# Binding the YceD surface with a helical minibinder

The surface covered in this design exercise belongs to YceD, the large ribosomal RNA subunit accumulation protein of Gammaproteobacteria. It combines helices, strands and loops, with hydrophobic side chains lying among charged ones. The binder was a 63-residue miniprotein with two helices.

Target sequence: MSETQIPAYVDTRKVFHQHEELIGTVSLQSLPRFKESLANDQGIVEIALYFSVNDSKQRIIKGNISAHVEVACQRCLEPLAIYLEDDICLVLLEEESAAASLGPEFDPWICSEFKLLLTEVVDEQLMLCMPIVNYHETEDCLKQLEYKRVELSTNSSSQASFKESPFSVLKNLKNKA

Starting binder sequence: NRERIERYFFYQAYLLLLFIMQRSLRKEIVYASKEDREELKKELEEVEKMQDFAYDKIKELKQ

Modelled complex:
């Protein structure tokens, strides 16, 4: 298990010439768009990137990313832990018209500079593997909602101040981000 | 308040779909004829503008 953060960027000439392997971590907090999808932006992404040049002289980035993250449950708004894992399979192009042919599993990444921003690659890949619908198993959410409904209907300590709104769960989990 | 939460989840889903569209358009542009490529690049630029808009809305709704 690597504890080393990968660099935020690499020199494309070096990594493809040397067929580099970058294995390590990226902070969730460093991912500007993906972190906004989270209930908690604390944590790391585990990543392995492999740079190579194939027989057709195409610059290939292959890799794997994974992360344990928390998102807001779309039913009850409480944190939901999910595990994300995906493969990275990119062809680095200087411009949109540079590739003659791509295998169906490869996506083009346009990079006209010698500086490749790895945080952008990771950020986009994680956005693509986020599920559109996130909620707890039905039984767990229903039990939690049922408890809250019974609590509101009983009158017991209800003369005190009212509970926070459901949205405050998101604010509380975010407020220290 | 309920409307704000619903809008937050809407823009989250919208943003995720915009990333899918962006990847699809990048690939389509690579294979496009020279004639079609300019129009596809305009569509990609619009998707990227929509990403920025959705991102700003998500940040606003979290406040």
């Amino acid at each position: 298990m690597s504890e080393t953060q990968i660099p935020a960027y690499v020199d494309t000439r070096k990594v493809f010439h040397q067929h580099e392997e970058l294995i390590g971590t990226v902070s969730l907090q460093s991912l500007p768009r993906f972190k906004e999808s989270l209930a908690n932006d604390q944590g790391i992404v585990e990543i392995a990137l492999y740079f190579s040049v194939n027989d057709s002289k195409q610059r290939i980035i292959k890799g794997n990313i994974s992360a344990h993250v928390e998102v807001a449950c779309q039913r009850c708004l409480e944190p939901l832990a999910i595990y994300l894992e995906d493969d990275i399979c990119l062809v680095l192009l200087e411009e949109e018209s540079a590739a003659a042919s791509l295998g169906p599993e490869f996506d083009p990444w346009i990079c006209s500079e010698f500086k490749l921003l790895l945080t952008e690659v990771v950020d986009e890949q994680l956005m693509l593997c986020m599920p559109i619908v996130n909620y707890h198993e039905t039984e767990d959410c229903l039990k939690q909602l049922e408890y809250k409904r019974v609590e509101l209907s009983t009158n017991s300590s209800s003369q005190a101040s009212f509970k926070e709104s459901p949205f405050s769960v998101l604010k509380n989990l975010k407020n220290k981000a | 308040n309920r409307e704000r939460i619903e809008r937050y989840f809407f823009y989250q889903a919208y943003l995720l779909l915009l990333f899918i569209m962006q990847r699809s358009l990048r690939k389509e542009i690579v294979y496009a004829s020279k004639e079609d490529r300019e129009e596809l690049k305009k569509e990609l630029e619009e998707v990227e503008k929509m990403q920025d808009f959705a991102y700003d809305k998500i940040k606003e709704l979290k406040q």

All structures were computed, and the binding changes express how a predictive model judged each interface, with nothing measured.

At the start, the binder's first helix ran from the target's Ala72, Gln74 and Leu77, past Met127 and Leu128, to the acidic Asp107 and Glu124 and the loop around Leu102. Its second helix met the target's Arg33, Glu36 and Glu96. Each variant was built on, and compared with, the best design so far, called the parent sequence.

## Phenylalanine in place of Ile20 and Arg26, arginine in place of Gln22

Predicted binding strength for this variant was lower than for the parent sequence. In the first helix, Phe20 rested on the target's Leu128 as isoleucine had, and Arg22 gained a salt bridge to the target's Glu124. Phe26 gave up its predecessor's bridge to that glutamate and lay against the target's Ile110. No single mutation could be blamed, and all were dropped.

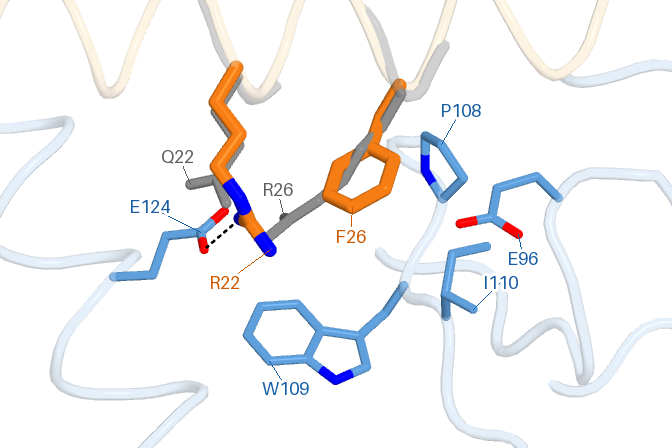
Phenylalanine in place of Arg26 and arginine in place of Gln22 near the target's Ile110 and Glu124, with old side chains gray, new ones orange and target residues blue. Here and below, any dashes link polar atoms that lie close in one sampled model; some don't hold up in repeat predictions, and the text doesn't count them.

## Lysine in place of Ile20

With lysine in place of Ile20, predicted binding improved. Isoleucine had only packed against the target's Leu128, whereas lysine kept that contact and also hydrogen-bonded to its backbone. A hydrocarbon stem ending in an amino group can do both jobs, which may explain the gain. Farther away, the binder's Arg4 and Ile5 picked up the target's Leu173. This variant became the parent sequence.

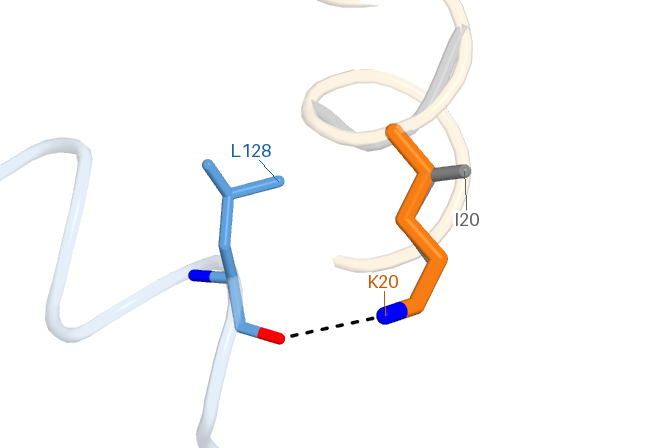
Lysine in place of Ile20 beside the target's Leu128.

## Lysine in place of Arg26

Putting lysine in place of Arg26 left modelled binding about where it was. Arginine had formed a salt bridge with the target's Glu124, while the shorter lysine only grazed Glu124 and Pro108. That bridge therefore seemed dispensable, at least with a positive side chain still present. Arg26 was kept.

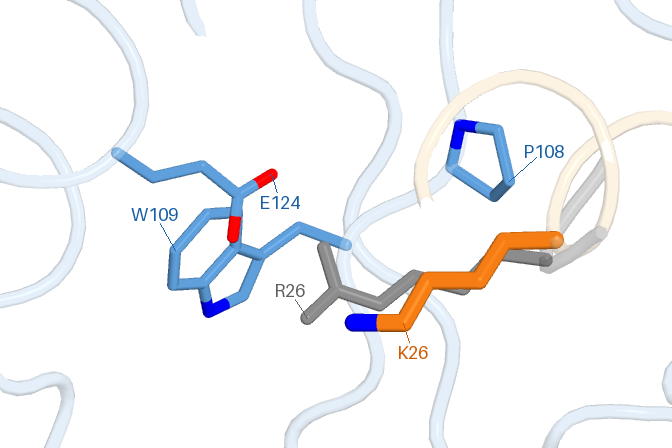
Lysine in place of Arg26 near the target's Pro108, Trp109 and Glu124.

## Phenylalanine in place of Leu15

With phenylalanine in place of Leu15, the prediction was that binding would be essentially untouched. Leucine, midway along the first helix, had packed on the target's Met127, and the ring reached Arg33 as well. Either hydrophobic side chain apparently served, and leucine stayed.

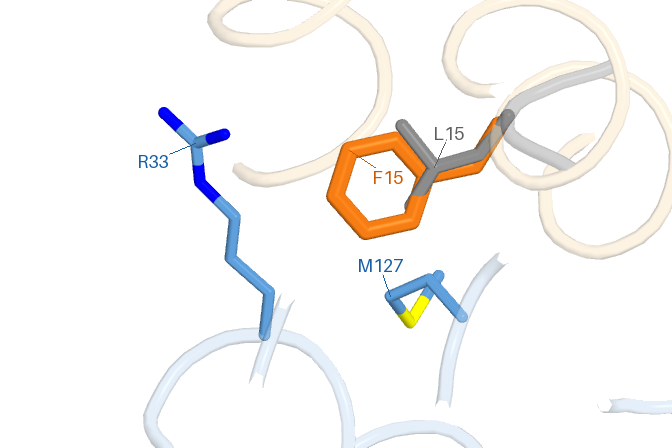
Phenylalanine in place of Leu15 with the target's Arg33 and Met127.

## Alanine in place of Ile5, glutamate in place of Lys27, phenylalanine in place of Gln63

For this combination, computed binding was lower. Lys27 had hydrogen-bonded to the target's backbone at Pro104 and Phe106. Glutamate cannot donate such bonds, and it brought negative charge close to the target's Asp107. Ala5 kept the target's Leu77 but lost Leu173, while Phe63, at the binder's previously free tail, reached Ala72 and Leu77. The charge reversal was a plausible cause, though it was not tested alone. The variant was discarded.

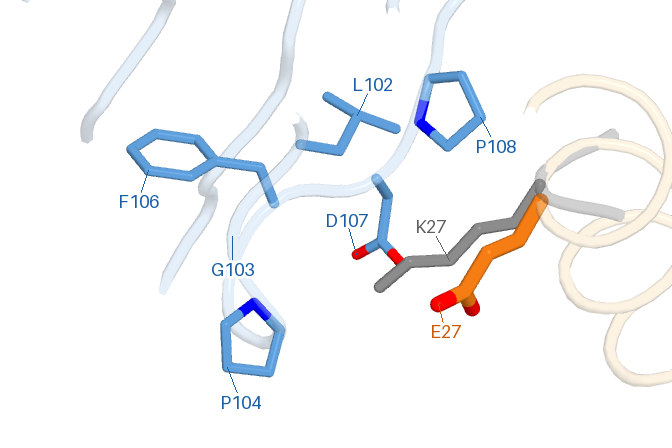
Glutamate in place of Lys27 by the target's Pro104, Phe106, Asp107 and Pro108.

## Aspartate in place of Leu17

This variant's affinity was estimated to be lower than that of the parent sequence. Leucine in the first helix had packed against the target's Ile132, which aspartate scarcely reached, and the binder's Lys20 lost its backbone hydrogen bond. A short, charged side chain probably made a poor partner for that hydrophobic residue, so Leu17 remained.

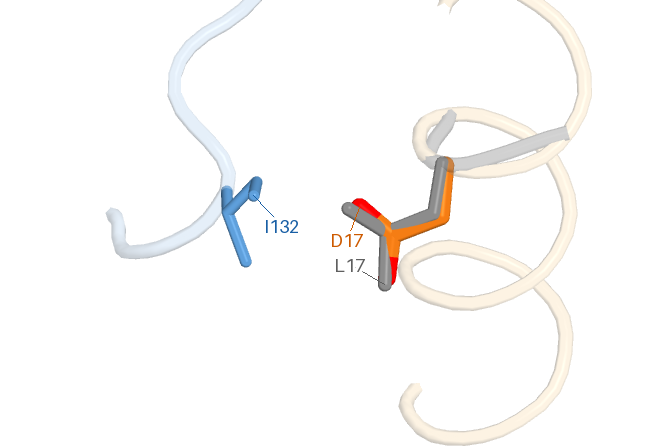
Aspartate in place of Leu17 near the target's Ile132.

## Phenylalanine in place of Gln51

Modelled binding strength with phenylalanine in place of Gln51 fell far below that of the parent sequence. Glutamine, in the second helix, had only brushed the target's Arg33. The ring packed on Arg33 and Met127, but the binder shifted and its Phe19 lost Arg33. A rigid, bulky group here may have displaced an arrangement that already fitted. It was not retained.

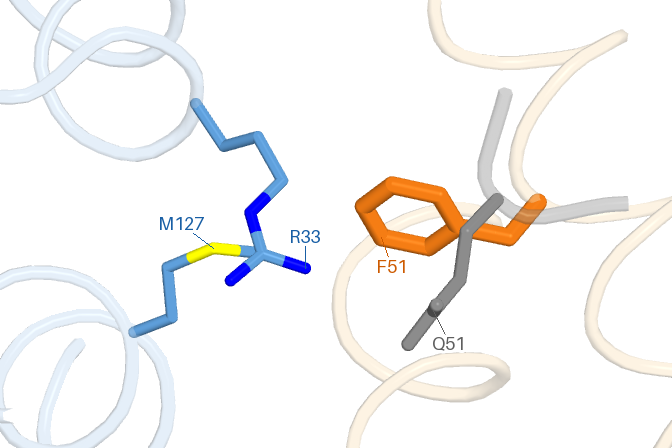
Phenylalanine in place of Gln51 with the target's Arg33 and Met127.

## Leucine in place of Phe19

With leucine in place of Phe19, predicted binding held. The ring had lain against the target's Arg33, Glu124 and Met127, while leucine settled on Met127 and Leu128. Hydrophobic cover at this central position seemed to matter more than aromaticity. The parent sequence was unchanged.

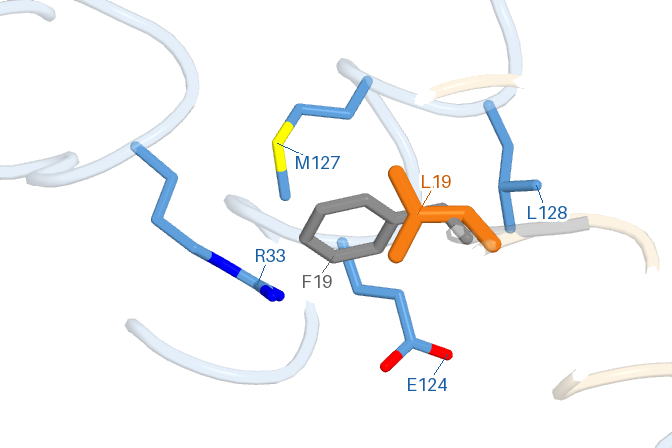
Leucine in place of Phe19 among the target's Arg33, Glu124, Met127 and Leu128.

## Arginine in place of Lys62

Arginine in place of Lys62 left computed binding much as it was. At the end of the second helix, both residues formed a salt bridge with the target's Glu36. Arginine lost lysine's hydrogen bond to that residue's backbone but packed on Glu36 and Leu173. The two cations looked interchangeable, and lysine was kept.

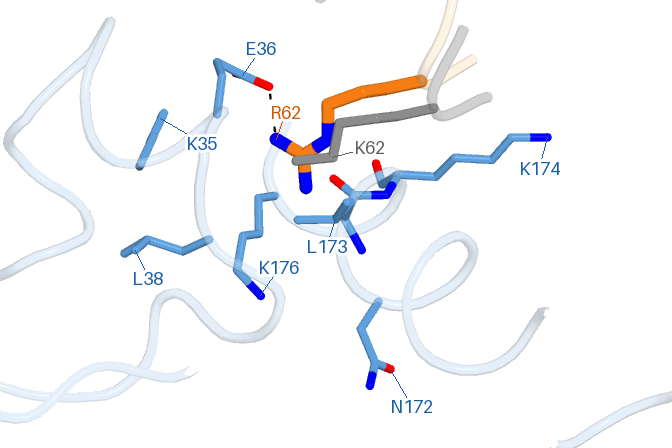
Arginine in place of Lys62 near the target's Glu36 and Leu173.

## Asparagine in place of Tyr55

If asparagine stood in place of Tyr55, the model suggested, binding would hardly change. Tyrosine in the second helix had covered the target's Pro32, Arg33 and Glu36. Asparagine touched only Arg33, and the binder's Asp52 lost its salt bridge to that arginine. These contacts evidently contributed less than their extent implied. Tyrosine stayed.

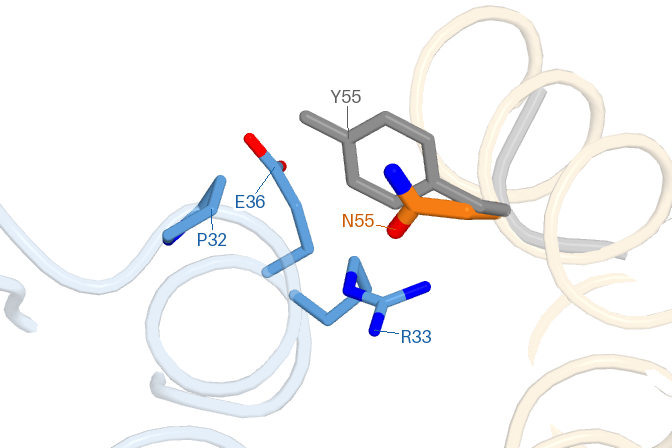
Asparagine in place of Tyr55 by the target's Pro32, Arg33 and Glu36.

## Alanine in place of Arg23, lysine in place of Arg26, glutamate in place of Tyr31

For these mutations together, predicted binding was lower. Arg23 had formed salt bridges with the target's Asp107 and Glu124 and a hydrogen bond with Gln125, whereas alanine merely touched Leu128. Lys26 kept the bridge to Glu124. Glu31 still hydrogen-bonded to the backbone of the target's Leu102 but lost tyrosine's packing there, and the binder shifted. Since Lys26 alone had been neutral, suspicion fell on the other two mutations. None was carried forward.

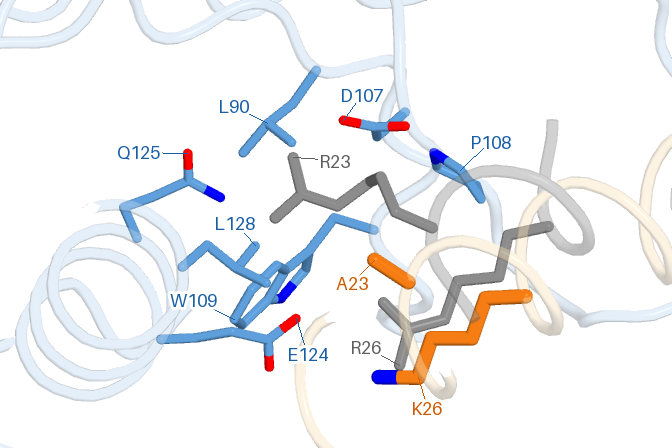
Alanine in place of Arg23 and lysine in place of Arg26 near the target's Asp107, Glu124, Gln125 and Leu128.

## Phenylalanine in place of Arg26

The affinity of this variant was estimated to be far lower than that of the parent sequence. Unlike arginine, which had paired with the target's Glu124, the ring found no lasting partner, and the binder moved. Lysine had lost the same salt bridge harmlessly, so the likelier problem was an uncharged aromatic group beside an acidic patch. Arg26 was retained.

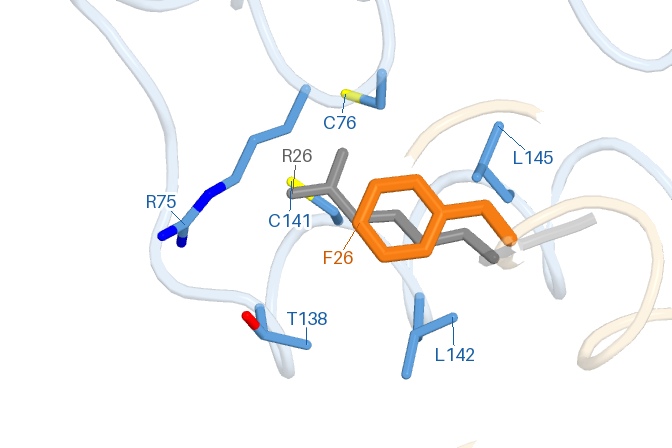
Phenylalanine in place of Arg26, with the old binder laid onto the new pose and the target's Arg75, Cys76, Cys141 and Leu142 among the residues drawn.

## Isoleucine in place of Ala13, tryptophan in place of Leu16, phenylalanine in place of Tyr55

Predicted binding strength for this variant was level with the parent sequence. Ile13, like alanine, only skimmed the target's Ile132. Trp16 kept Ile132 but lost leucine's contacts with Met127 and Met130, while Phe55 traded the target's Pro32 for Met127. The binder's Lys20 also lost its backbone hydrogen bond, so that bond was not essential in every setting. The added bulk brought no net benefit and was not kept.

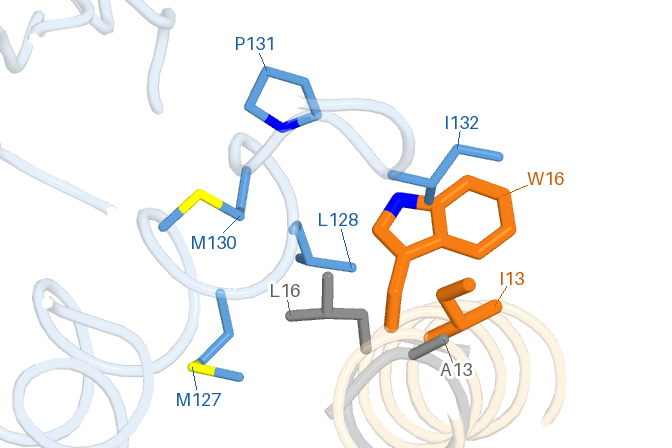
Tryptophan in place of Leu16 and isoleucine in place of Ala13 near the target's Met127, Met130 and Ile132.

## Threonine in place of Glu46

With threonine in place of Glu46, modelled binding stayed level. Neither side chain at this second-helix position made a lasting contact with the target, which fitted the result. Glutamate remained.

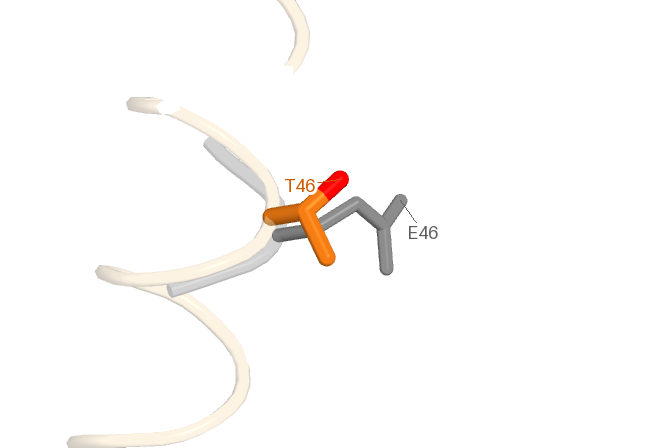
Threonine in place of Glu46, with no target residue close enough to be drawn.

## Alanine in place of Phe9, asparagine in place of Val30, tyrosine in place of Gln63

These mutations weakened predicted binding. Phe9 had spanned the target's Ala72, Gln74 and Leu77, but alanine reached only Gln74. Asn30 exchanged valine's packing on the target's Pro108 for backbone hydrogen bonds at Ala99 and Ala100, and Tyr63 stayed free like the glutamine before it. The binder shifted. Lost hydrophobic contact may have outweighed the new polar bonds, and the variant was set aside.

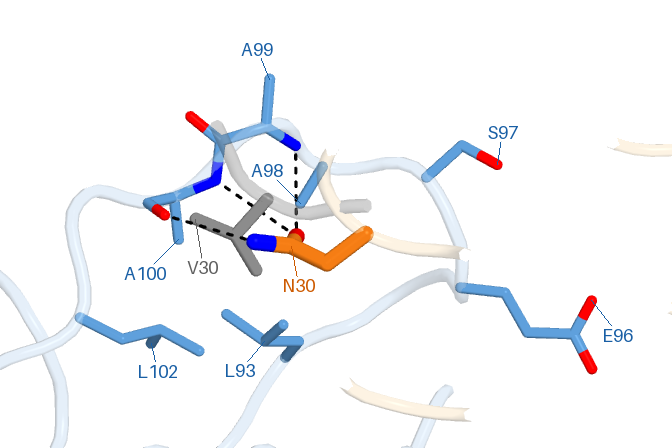
Asparagine in place of Val30 beside the target's Ala99, Ala100 and Leu102.

## Methionine in place of Ile5 and Arg23, leucine in place of Lys27

With these mutations, binding was expected to be severely compromised. The model could not place the binder with confidence, so no new contacts could be read. Ile5 had packed on the target's Leu77 and Leu173. Arg23 and Lys27 had supplied salt bridges and backbone hydrogen bonds around the target's Asp107, which hydrophobic replacements cannot make. That loss was a reasonable but unisolated explanation, and the parent sequence stood.

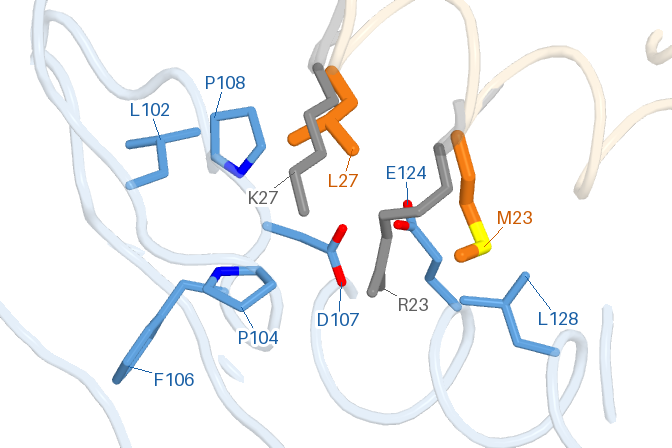
Methionine in place of Arg23 and leucine in place of Lys27, laid onto the earlier design's pose near the target's Pro104, Phe106, Asp107 and Glu124.

## Leucine in place of Phe9, asparagine in place of Arg37, isoleucine in place of Lys62

For this variant, computed binding was much lower. Leu9 kept only Gln74 of the ring's target partners, and Asn37 lost arginine's contact with the target's Ser97. Ile62 gave up the salt bridge and hydrogen bond to the target's Glu36 and lay against Lys174. Contacts thus eroded at several separate sites, whose contributions could not be untangled. All three mutations were dropped.

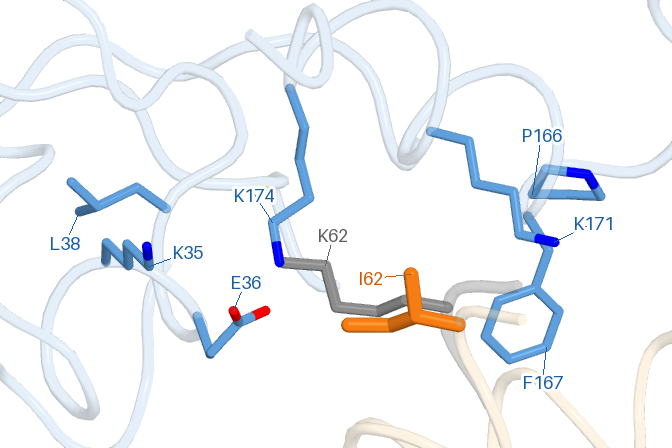
Isoleucine in place of Lys62 near the target's Glu36 and Lys174.

## Glutamate in place of Arg23

This variant's affinity was estimated to be far below that of the parent sequence. Glutamate still packed on the target's Asp107 and Leu128, but arginine's salt bridges to Asp107 and Glu124 and its hydrogen bond to Gln125 were gone, and like charges now faced each other. Together with the alanine and methionine variants, this single mutation suggested that the site called for a positive side chain. Arg23 stayed.

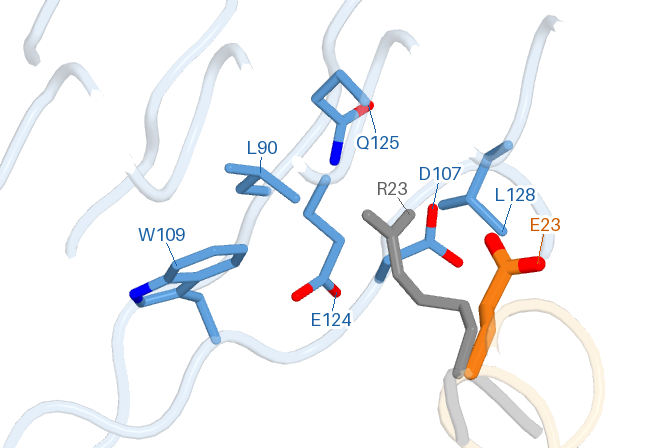
Glutamate in place of Arg23 among the target's Asp107, Glu124, Gln125 and Leu128.

## Isoleucine in place of Leu16, arginine in place of Gln22, methionine in place of Gln51

Predicted binding strength for this variant was higher than for the parent sequence. Ile16 kept the target's Met130 and Ile132 while releasing Met127. Where glutamine had hardly reached the target's Glu124, Arg22 formed a salt bridge, and the binder's Arg26 gave up its own. Met51 made no lasting target contact, having lost glutamine's faint one with Arg33. No mutation could take sole credit, particularly as Arg22 had also appeared in an unfavorable combination. All three were carried forward.

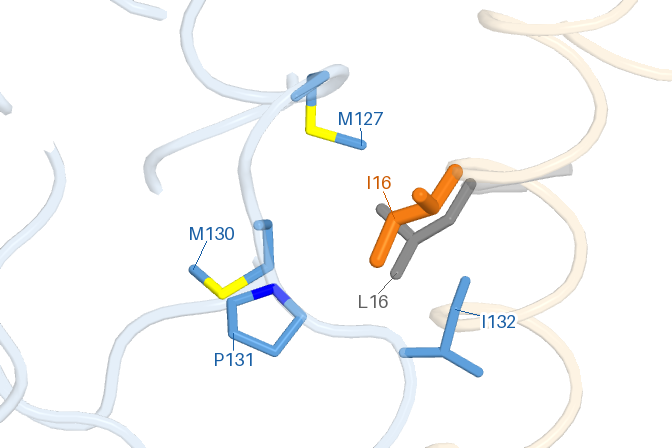
Isoleucine in place of Leu16 by the target's Met127, Met130, Pro131 and Ile132.

## The resulting design and what the target favors

The best design overall carried isoleucine in place of Leu16, lysine in place of Ile20, arginine in place of Gln22 and methionine in place of Gln51. Its predicted binding was far better than that of the starting binder, and its interface was modelled with confidence.

Final binder sequence: NRERIERYFFYQAYLILLFKMRRSLRKEIVYASKEDREELKKELEEVEKMMDFAYDKIKELKQ

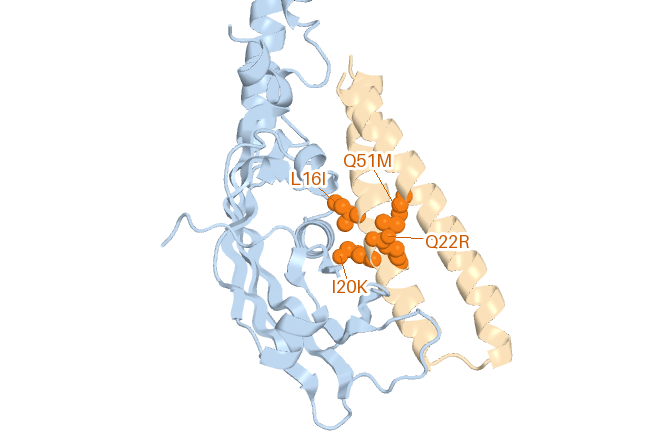
The whole final complex, with the target pale blue, the binder pale orange and side chains that differ from the start as orange spheres.

The predictions favored positive charge facing the target's Asp107 and Glu124. Binder Arg23 had the clearest support, with arginine or lysine at 26 and, on evidence from combined mutations, Arg22 and Lys27. Lysine at 20 suited the target's Leu128, where it could both pack and bond to the backbone.

They also favored hydrophobic side chains at binder positions 15, 16, 17 and 19, over the target's Met127, Leu128, Met130 and Ile132, with some freedom of size at 15, 16 and 19. Less directly, they supported phenylalanine at 9 against the target's Leu77 and a cation at 62 beside its Glu36. Binder positions 46 and 55 tolerated change. The substitutions to avoid, by these predictions, were acidic residues at 17, 23 and probably 27, and phenylalanine at 26 or 51.